Side-chain substitutions in a minibinder against an Escherichia helix-turn-helix protein

The target is a helix-turn-helix domain-containing protein from Escherichia: IIMYGEIKRELDKMSSLSGEDFRRLRKLIGVTQSQFASLLDVDVKTVSRIERGYCRISARMAFALHFVYGVYRNIHTEHQIQEFEKKERERQQMLRESESAAAAERRQQRQLRPADPRLTHGSGKRKKKKRR

The starting design is an 85-residue minibinder: MSLNLGFGFKDEEEIKRYLKEPDKEDVELAKKIAYRAIEVIEERAKNGKIPVKVTKKLKERLFKKFDEQFEEFDELFKEVKKELQ

In silico complex, binder last:
Amino acid sequence: IIMYGEIKRELDKMSSLSGEDFRRLRKLIGVTQSQFASLLDVDVKTVSRIERGYCRISARMAFALHFVYGVYRNIHTEHQIQEFEKKERERQQMLRESESAAAAERRQQRQLRPADPRLTHGSGKRKKKKRR
Amino acid sequence: MSLNLGFGFKDEEEIKRYLKEPDKEDVELAKKIAYRAIEVIEERAKNGKIPVKVTKKLKERLFKKFDEQFEEFDELFKEVKKELQ
């Protein structure tokens, strides 16, 4: 839930962006000045002037920038979460494959080991008791 | 990211005025910009211009999140308008 004080702080932050910070935001979302101008519904010259420090960020633009930054931040956060979950799934799959390979090796090892006549004649697979 | 521009609202009264009686066109533009930004960033990610991936599920989740945010925002505007009366 957004409270009045939080929206005020966010608008102050966007309104206080330096031209360099404004440019960084644009580059964070990977767009050209022309694309950024189209996104923000302003003239590309306005974007250029803001970045060079010749033009102020209006209250209207600060409001829009709050949401643009919010979109990027949400996408970036979700990307980080998805990368973490992907790495975790890969780790679990590798563990399952390792366990399966170990089980297959144990089966293969039993198959390759000749049946001990003493164990076969006695009680079948009581080899554990004969691990000597 | 530094947020110190030296630009923005002149004082608290300007902020209150904006929140109390926002220009309808500005509010609708901001909403349109938010959804447009999702599609723009998706396109940039698809073309390798930024190091993120925007899946269909992520995009759907973001649209839903902004639907909810804008509903809360509308309620906030109503509350601020009452408070500043």
């Amino acid at each position: 839930i957004i409270m009045y004080g939080e929206i005020k702080r966010e608008l102050d932050k966007m309104s206080s962006l330096s031209g360099e910070d404004f440019r960084r935001l644009r580059k964070l979302i990977g767009v050209t000045q022309s694309q950024f101008a189209s996104l923000l519904d302003v003239d590309v010259k306005t974007v250029s002037r803001i970045e060079r420090g010749y033009c102020r960020i209006s209250a209207r633009m600060a409001f829009a920038l709050h949401f643009v930054y919010g979109v990027y931040r949400n996408i970036h956060t979700e990307h980080q979460i998805q990368e973490f979950e992907k790495k975790e799934r890969e780790r679990q799959q590798m563990l399952r494959e390792s366990e399966s390979a170990a089980a297959a090796e144990r089966r293969q090892q039993r198959q390759l080991r000749p049946a001990d006549p003493r164990l076969t004649h006695g009680s079948g697979k009581r080899k554990k008791k004969k691990r000597r | 990211m530094s947020l110190n521009l030296g630009f923005g609202f002149k004082d608290e009264e300007e902020i209150k005025r904006y929140l109390k009686e926002p220009d309808k066109e500005d509010v609708e533009l901001a909403k349109k910009i938010a959804y447009r930004a999702i599609e723009v960033i998706e396109e940039r990610a698809k073309n390798g211009k930024i190091p993120v991936k925007v899946t269909k599920k992520l995009k759907e989740r973001l649209f839903k999140k902004f639907d909810e945010q804008f509903e809360e925002f509308d309620e906030l505007f109503k509350e601020v308008k009452k408070e500043l009366q």

The site is mostly helical and largely nonpolar. It includes target Phe63, Phe67, Val71 and Ile75, with the charged Arg60 and Glu78 toward either end and a loop at Gly30 and Val31 alongside. The binder meets it mainly through helices 3 and 4 and the loop between them. All structures and binding effects described here are computed predictions, not experimental measurements.

Each variant is made from and compared with the baseline, the best design so far, which at first is the starting design. Residues belong to the binder unless identified as the target's.

1. Phe70, in helix 4, rests against target Phe67. Would Phe70 to Arg be expected to raise or lower binding? Result: Lower it greatly, most likely. The variant has no reliable modelled placement on the target. A charged side chain is presumably a poor replacement for an aromatic ring against this nonpolar surface.

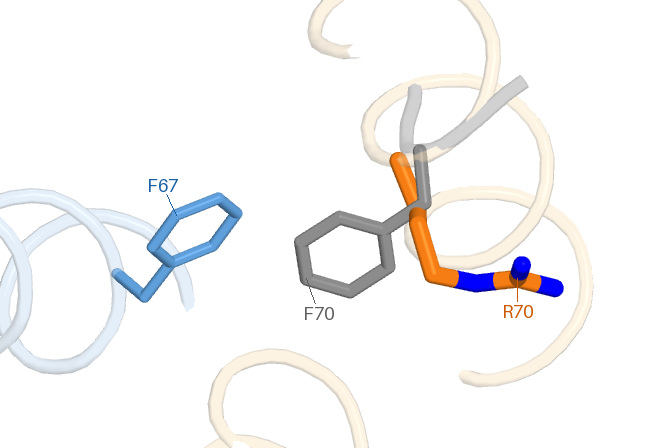
Phe70 to Arg, with the old side chain in gray, the new one in orange and target Phe67 in blue. Each close-up shows one of several predicted models, with close polar atoms joined by dashes; the text counts only contacts that most of the models share.

2. Arg44, in helix 3, hydrogen bonds to the backbone of target Gly30 and lies against target Val31. Should Arg44 to Lys be considered a downgrade? Result: Yes, a predicted downgrade. Lysine touches target Gly30 without the hydrogen bond. The binder shifts, gaining contacts with target His79 and Gln82 but losing some with target Ile29 and Phe67. Since the charge is kept, arginine's reach and hydrogen-bonding geometry seem to matter.

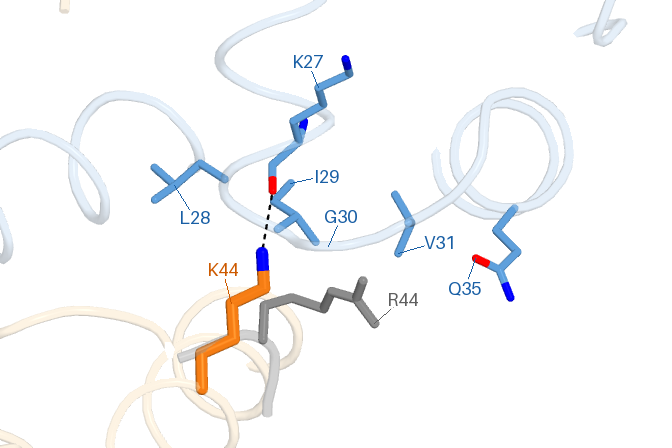
Arg44 to Lys, shown with target Ile29, Gly30, Val31 and Gln35.

3. Glu72, in helix 4, only grazes target Ile1 and Ile2. Does binding survive Glu72 to Ser intact? Result: Yes, predicted binding is about the same, and the baseline keeps Glu72. Serine sits more firmly against those same residues, while Glu12 gains a backbone hydrogen bond to target Tyr4 and Ile33 loses target Leu39. The glutamate's charge appears to contribute little.

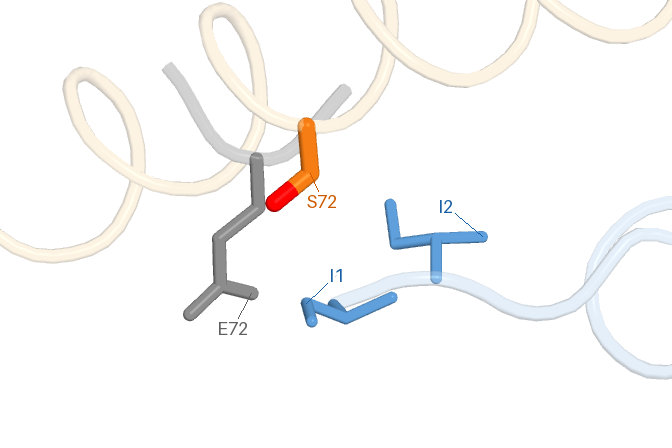
Glu72 to Ser, shown with target Ile1 and Ile2.

4. Tyr18, in helix 2, has only faint contact with target Ala59 and Phe63. Arg36, in helix 3, hydrogen bonds to the backbone of target Ser38 and Leu39 and leans on the latter. Would Tyr18 to Trp with Arg36 to Pro make the binder better? Result: Probably not; the prediction is far worse, with no dependable bound arrangement. Proline is a natural suspect, since it disrupts helices and cannot donate arginine's hydrogen bonds, but the bulkier tryptophan may share the blame.

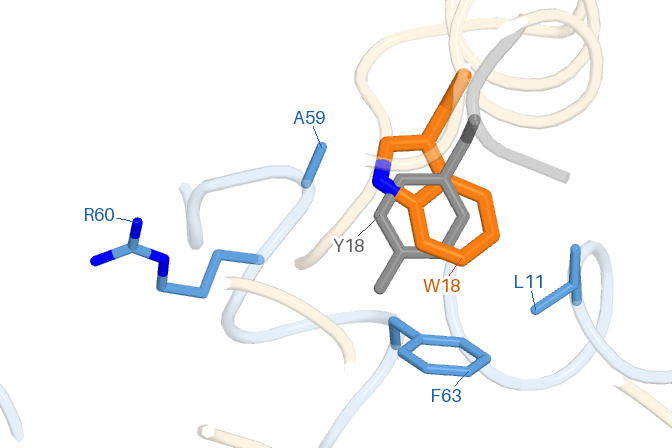
Tyr18 to Trp, shown with target Leu11, Ala59, Arg60 and Phe63.

5. Leu3, in helix 1, makes no lasting contact with the target, whereas Val52, in the loop after helix 3, nestles against target Ile75, His76 and His79. Would Leu3 to Glu with Val52 to Lys be expected to raise or lower binding? Result: Lower it, most likely. The binder's position becomes uncertain. A long, charged lysine plausibly fits badly where compact valine sat, although this pair alone cannot separate the substitutions.

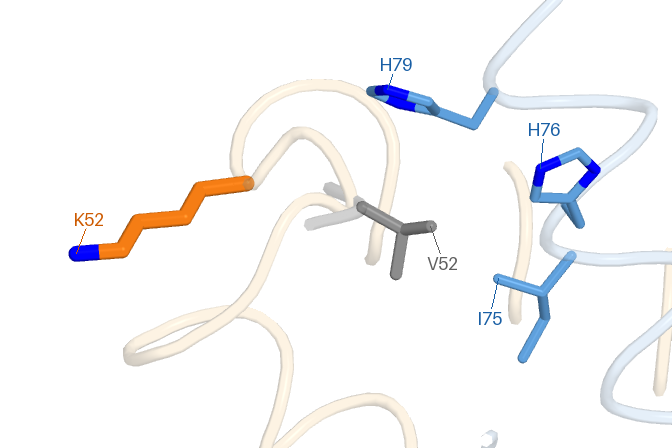
Val52 to Lys, with the variant overlaid on the baseline's pose beside target Ile75, His76 and His79.

6. Glu12, in helix 2, brushes target Tyr4. Should Glu12 to Trp be considered a downgrade? Result: Yes, a computed downgrade, and no convincing complex emerges. A large aromatic ring might seem a good partner for tyrosine, but proximity does not guarantee a fit. The marginal original contact does not explain the loss.

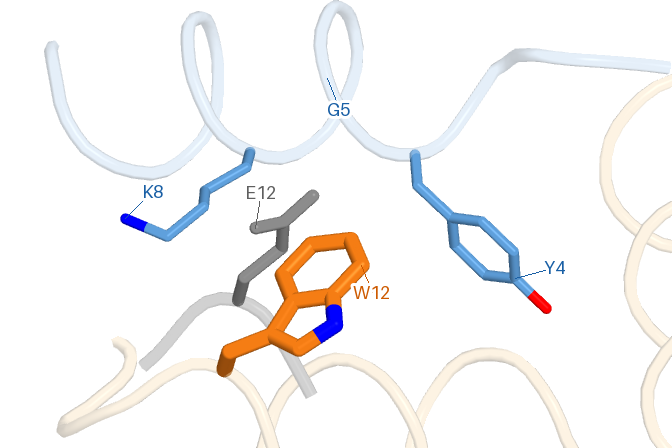
Glu12 to Trp, shown with target Tyr4, Gly5 and Lys8.

7. Arg44 still reaches the target loop at Gly30 and Val31. Does binding survive Arg44 to Leu intact? Result: No, it is predicted to weaken greatly, and the binder cannot be placed with confidence. Leucine has neither arginine's length nor a side-chain hydrogen-bond donor. Taken with the milder loss for lysine, this suggests that a long polar side chain helps here and that arginine suits the target backbone best of those tried.

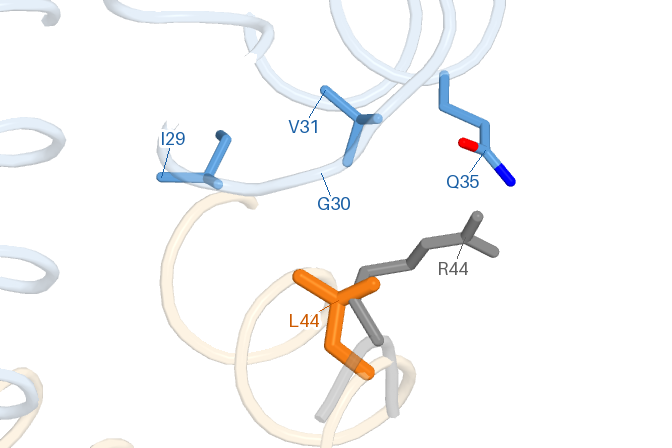
Arg44 to Leu, with the variant overlaid on the baseline's pose beside target Ile29, Gly30, Val31 and Gln35.

8. Asp26, in helix 3, lies against target Arg60 and forms a salt bridge with it, while Arg36 bonds to the backbone of target Ser38 and Leu39. Would Asp26 to Asn with Arg36 to Phe make the binder better? Result: Probably not; it looks far worse in the prediction, which finds no trustworthy pose. Asparagine lacks the charge for a salt bridge, and phenylalanine's ring cannot replace the hydrogen bonds. Either loss, or both, could be responsible.

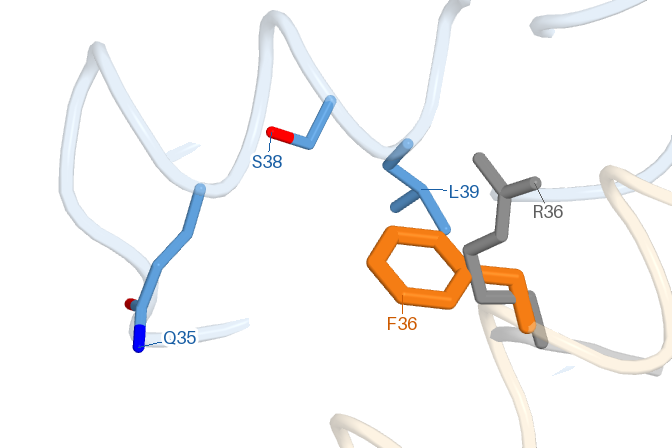
Arg36 to Phe, shown with target Gln35, Ser38 and Leu39.

9. Ile41, in helix 3, sits among target Ile29, Val71, Tyr72 and Ile75. Would Ile41 to Ala be expected to raise or lower binding? Result: Lower it, most likely. Of those partners, alanine keeps only target Ile75. The binder moves and picks up contacts elsewhere, but Arg44, Ile50 and Val54 lose packing. A methyl group is probably too small to fill this hydrophobic space.

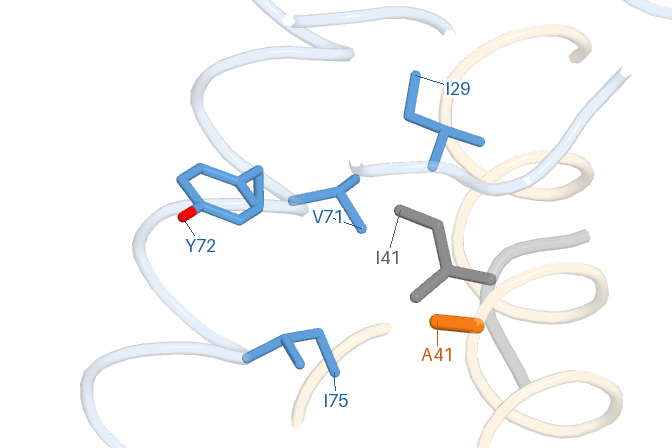
Ile41 to Ala, shown with target Ile29, Val71, Tyr72 and Ile75.

10. Ile50, in the loop after helix 3, touches target Ile29. Should Ile50 to Ser be considered a downgrade? Result: No, it is predicted to be essentially a lateral move, and the baseline stands. Serine has no consistent partner. As the binder shifts, Phe7 gains target Phe67 and Phe9 gains target Phe63 and His66, while Ile41 and Phe73 lose some packing. The loop contact may be dispensable, or the gains may offset the losses.

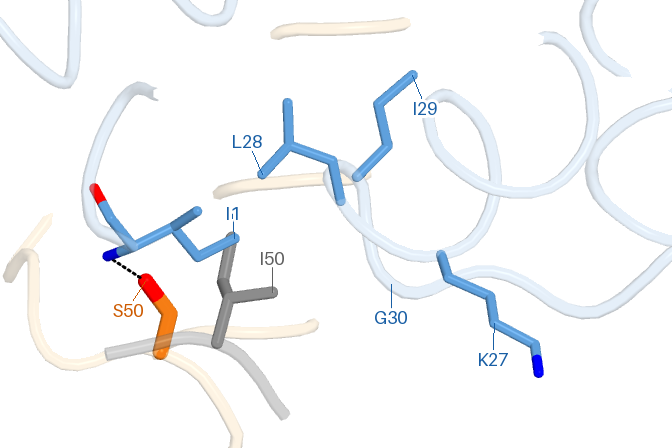
Ile50 to Ser, shown with target Lys27, Leu28, Ile29 and Gly30.

11. Phe9, in the loop after helix 1, rests on target Ala59. Does binding survive Phe9 to Ile intact? Result: Yes, modelled binding is essentially intact, though the substitution is not carried forward. In a shifted pose, isoleucine keeps target Ala59 and adds packing and a backbone hydrogen bond with target Ser15, while Leu76 loses target Tyr4. An aromatic ring does not seem necessary here.

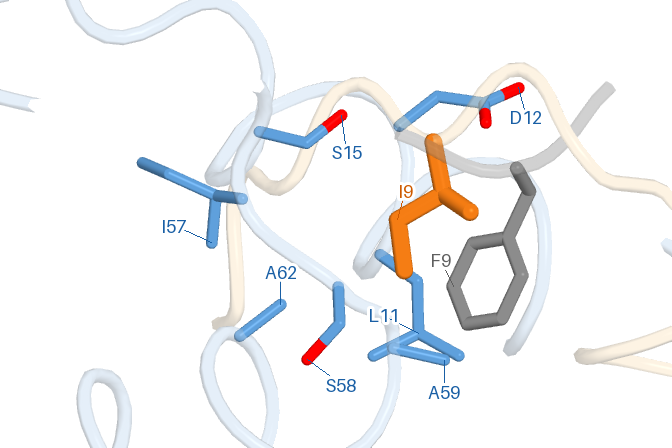
Phe9 to Ile, shown with target Leu11, Ser15, Ala59 and Ala62.

12. In helix 4, Phe66 contacts target Phe67 and Val71, and Phe73 contacts target Ile7, Phe63 and Phe67. Would Phe66 to Leu with Phe73 to Ile make the binder better? Result: Probably, yes, by a large predicted margin, and this variant becomes the baseline. Leu66 keeps target Val71 and Ile73 keeps target Phe67. The pose changes, and Ala37 and Ile41 lose target Val71, so the contacts alone do not explain the gain. Smaller aliphatic side chains may let the helix settle more comfortably against the target's rings, but neither substitution can be credited separately.

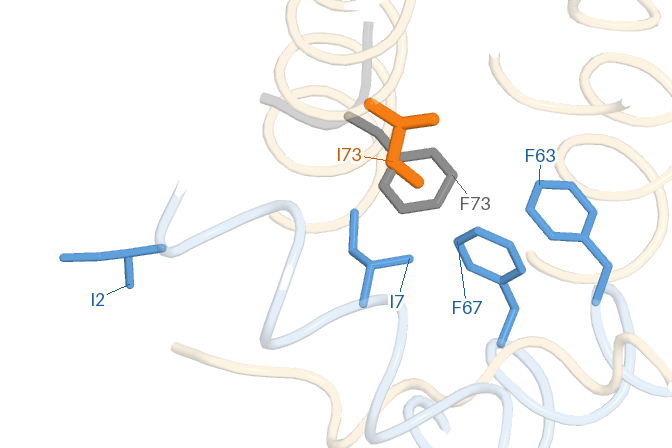
Phe73 to Ile, shown with target Ile2, Ile7, Phe63 and Phe67.

13. In helix 3, Glu25 has no regular target partner and Ala34 lies against target Phe67. Relative to the new baseline, would Glu25 to Asp with Ala34 to Trp be expected to raise or lower binding? Result: Lower it sharply, most likely. No well-defined complex is modelled. Crowding by tryptophan seems a likelier cause than the shortened acid, although the two changes come together here.

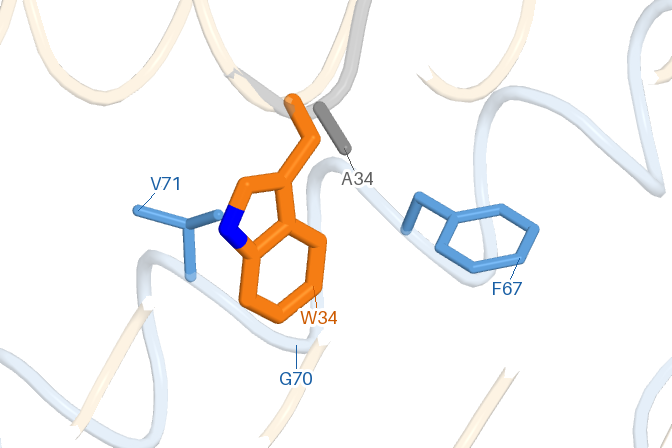
Ala34 to Trp, shown with target Phe67, Gly70 and Val71.

14. Phe9 still rests on target Ala59 in this baseline. Should Phe9 to Met be considered a downgrade? Result: No, the prediction is essentially a lateral move, and Phe9 stays. Methionine makes no persistent contact, and the binder shifts so that Asp26 gains packing against target Arg60. As with isoleucine, the position appears to tolerate a different nonpolar side chain.

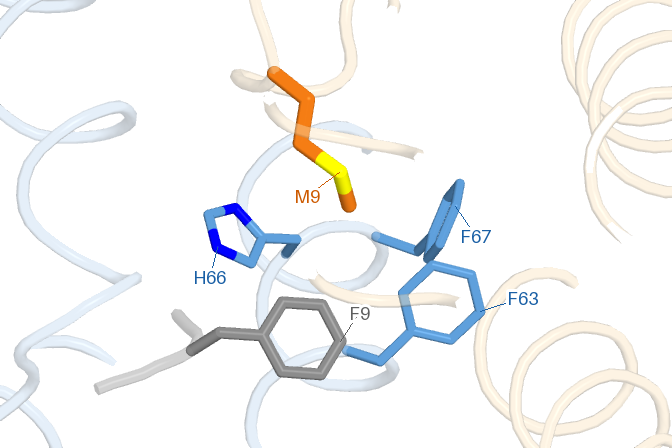
Phe9 to Met, with the baseline overlaid on the variant's pose beside target Phe63, His66 and Phe67.

15. Neither Leu3 nor Asn4, both in helix 1, stays in contact with the target. Does binding survive Leu3 to Glu with Asn4 to Glu intact? Result: Yes, computed binding is about the same, and the baseline is retained. Neither glutamate engages the target steadily. The binder shifts, with Asp26 gaining packing on target Arg60, Phe9 losing target Ala59 and Val27 losing target Phe63. This tolerance of Glu3 points toward Val52 to Lys as the trouble in variant 5, though the backgrounds differ.

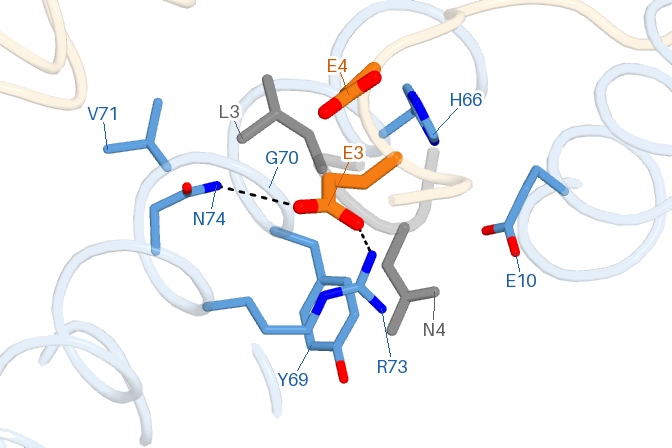
Leu3 to Glu and Asn4 to Glu, shown with target Glu10, His66, Tyr69, Arg73 and Asn74.

16. Gly6, in helix 1, just skims target Leu11, and Asp26 forms its salt bridge with target Arg60. Would Gly6 to Lys with Asp26 to Glu make the binder better? Result: Probably not; it is predicted to be far worse. The pose moves, neither new residue holds a target contact, and Phe9 and Val27 lose packing. The salt bridge disappears even though the charge is kept, so aspartate's shorter length may matter. Replacing a flexible glycine with lysine could also contribute.

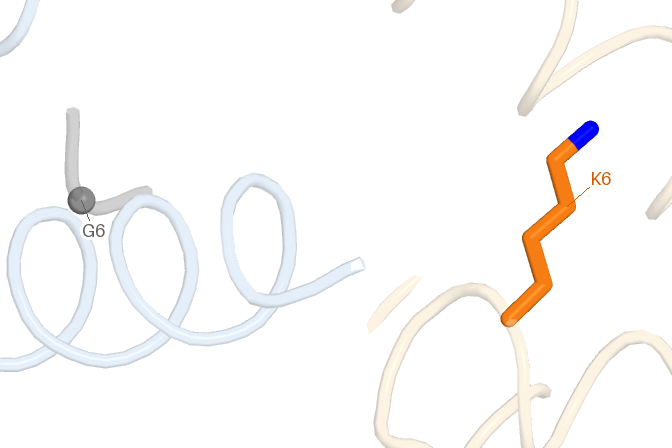
Gly6 to Lys, with the baseline overlaid on the variant's pose and no target residue near enough to draw.

17. Ala34 presents its methyl group to target Phe67. Would Ala34 to Trp alone be expected to raise or lower binding? Result: Lower it greatly, most likely, leaving no credible bound pose. Tryptophan is therefore enough to produce a loss like that of variant 13. Helix 3 probably approaches the target too closely here to admit a large ring.

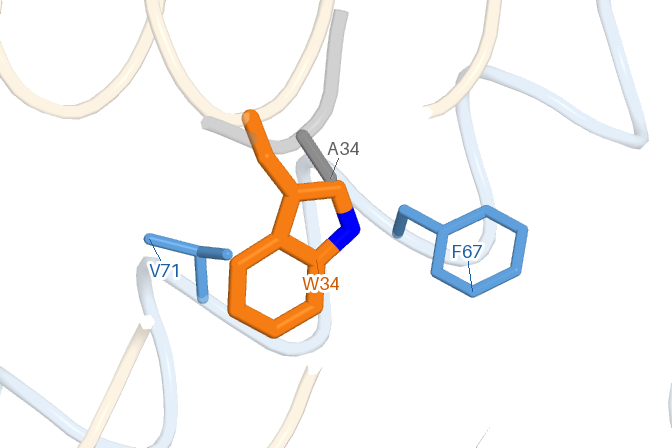
Ala34 to Trp, with the variant overlaid on the baseline's pose beside target Phe67 and Val71.

18. Leu62, in helix 4, lies against target Asn74 and Ile75. Should Leu62 to Lys be considered a downgrade? Result: Yes, a large predicted downgrade, with the binder's placement unresolved. Target Glu78 is nearby and might seem to invite a positive charge, but the likely cost of burying that charge against target Ile75 appears to dominate.

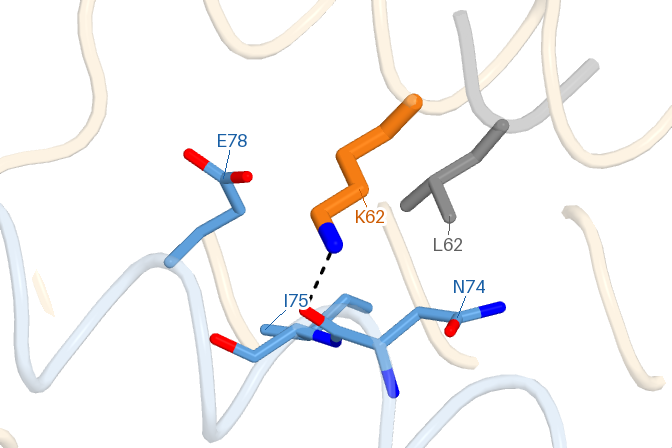
Leu62 to Lys, shown with target Asn74, Ile75 and Glu78.

19. Pro22, in the loop before helix 3, has no stable contact with the target. Does binding survive Pro22 to Leu intact? Result: Yes, and it is predicted to improve, so this variant becomes the baseline. Leucine settles against target Ala59, Arg60 and Phe63. The binder shifts, Phe9 trades target Ala59 for target Phe63, His66 and Phe67, and Val27 and Leu29 give up some packing. The gain plausibly comes from covering more nonpolar surface, perhaps helped by a loop freed from proline's constraint.

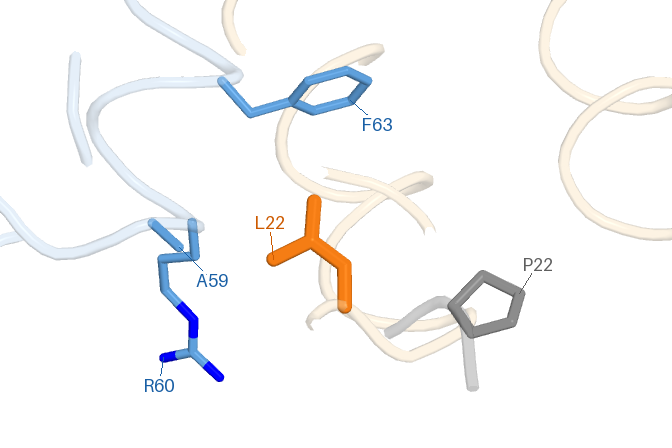
Pro22 to Leu, with the previous baseline overlaid on the variant's pose beside target Ala59, Arg60 and Phe63.

The best design overall is variant 19, which carries Pro22 to Leu, Phe66 to Leu and Phe73 to Ile. It is predicted to be far better than the starting design, and its interface is modelled with confidence.

Its sequence is: MSLNLGFGFKDEEEIKRYLKELDKEDVELAKKIAYRAIEVIEERAKNGKIPVKVTKKLKERLFKKLDEQFEEIDELFKEVKKELQ

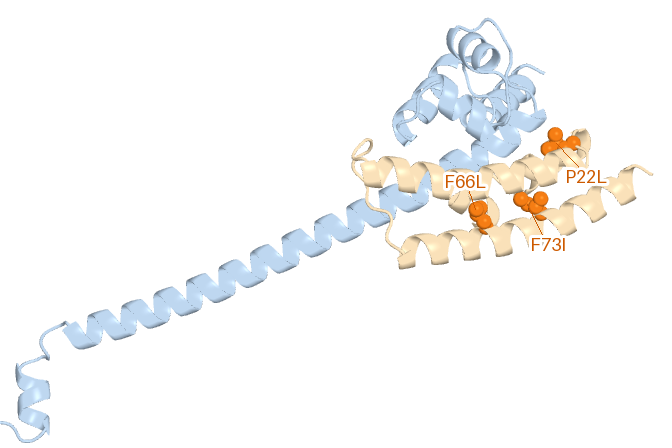
The whole final complex, with the target in pale blue, the binder in pale orange and the side chains that differ from the start as orange spheres.

The predictions favor a closely fitted nonpolar face along the target helix that bears Phe63, Phe67, Val71 and Ile75. On the binder, single substitutions support an aromatic Phe70 and a small Ala34 against target Phe67, a substantial aliphatic Ile41 among target Ile29, Tyr72 and Ile75, and a nonpolar Leu62 beside target Ile75. Leu22 extends this face toward target Ala59 and Phe63. Leu66 and Ile73 are favored as a pair over phenylalanines, and less direct evidence supports a compact, nonpolar Val52.

Around that face, the predictions favor polar side chains with suitable reach. The clearest case is Arg44, bonded to the backbone of target Gly30. Asp26, paired with target Arg60, and Arg36, bonded to the backbone of target Ser38 and Leu39, also look worth keeping, although each is changed only alongside another substitution. Binder positions 3, 4, 9, 50 and 72 accept the replacements tried with little predicted effect, apart from the pairing of Glu3 with Lys52.

The predictions disfavor a positive charge at binder position 62 or 70, tryptophan at 12 or 34, trimming Ile41 to alanine, and exchanging Arg44 for lysine or leucine. Against this target, they reward a good fit over sheer side-chain bulk.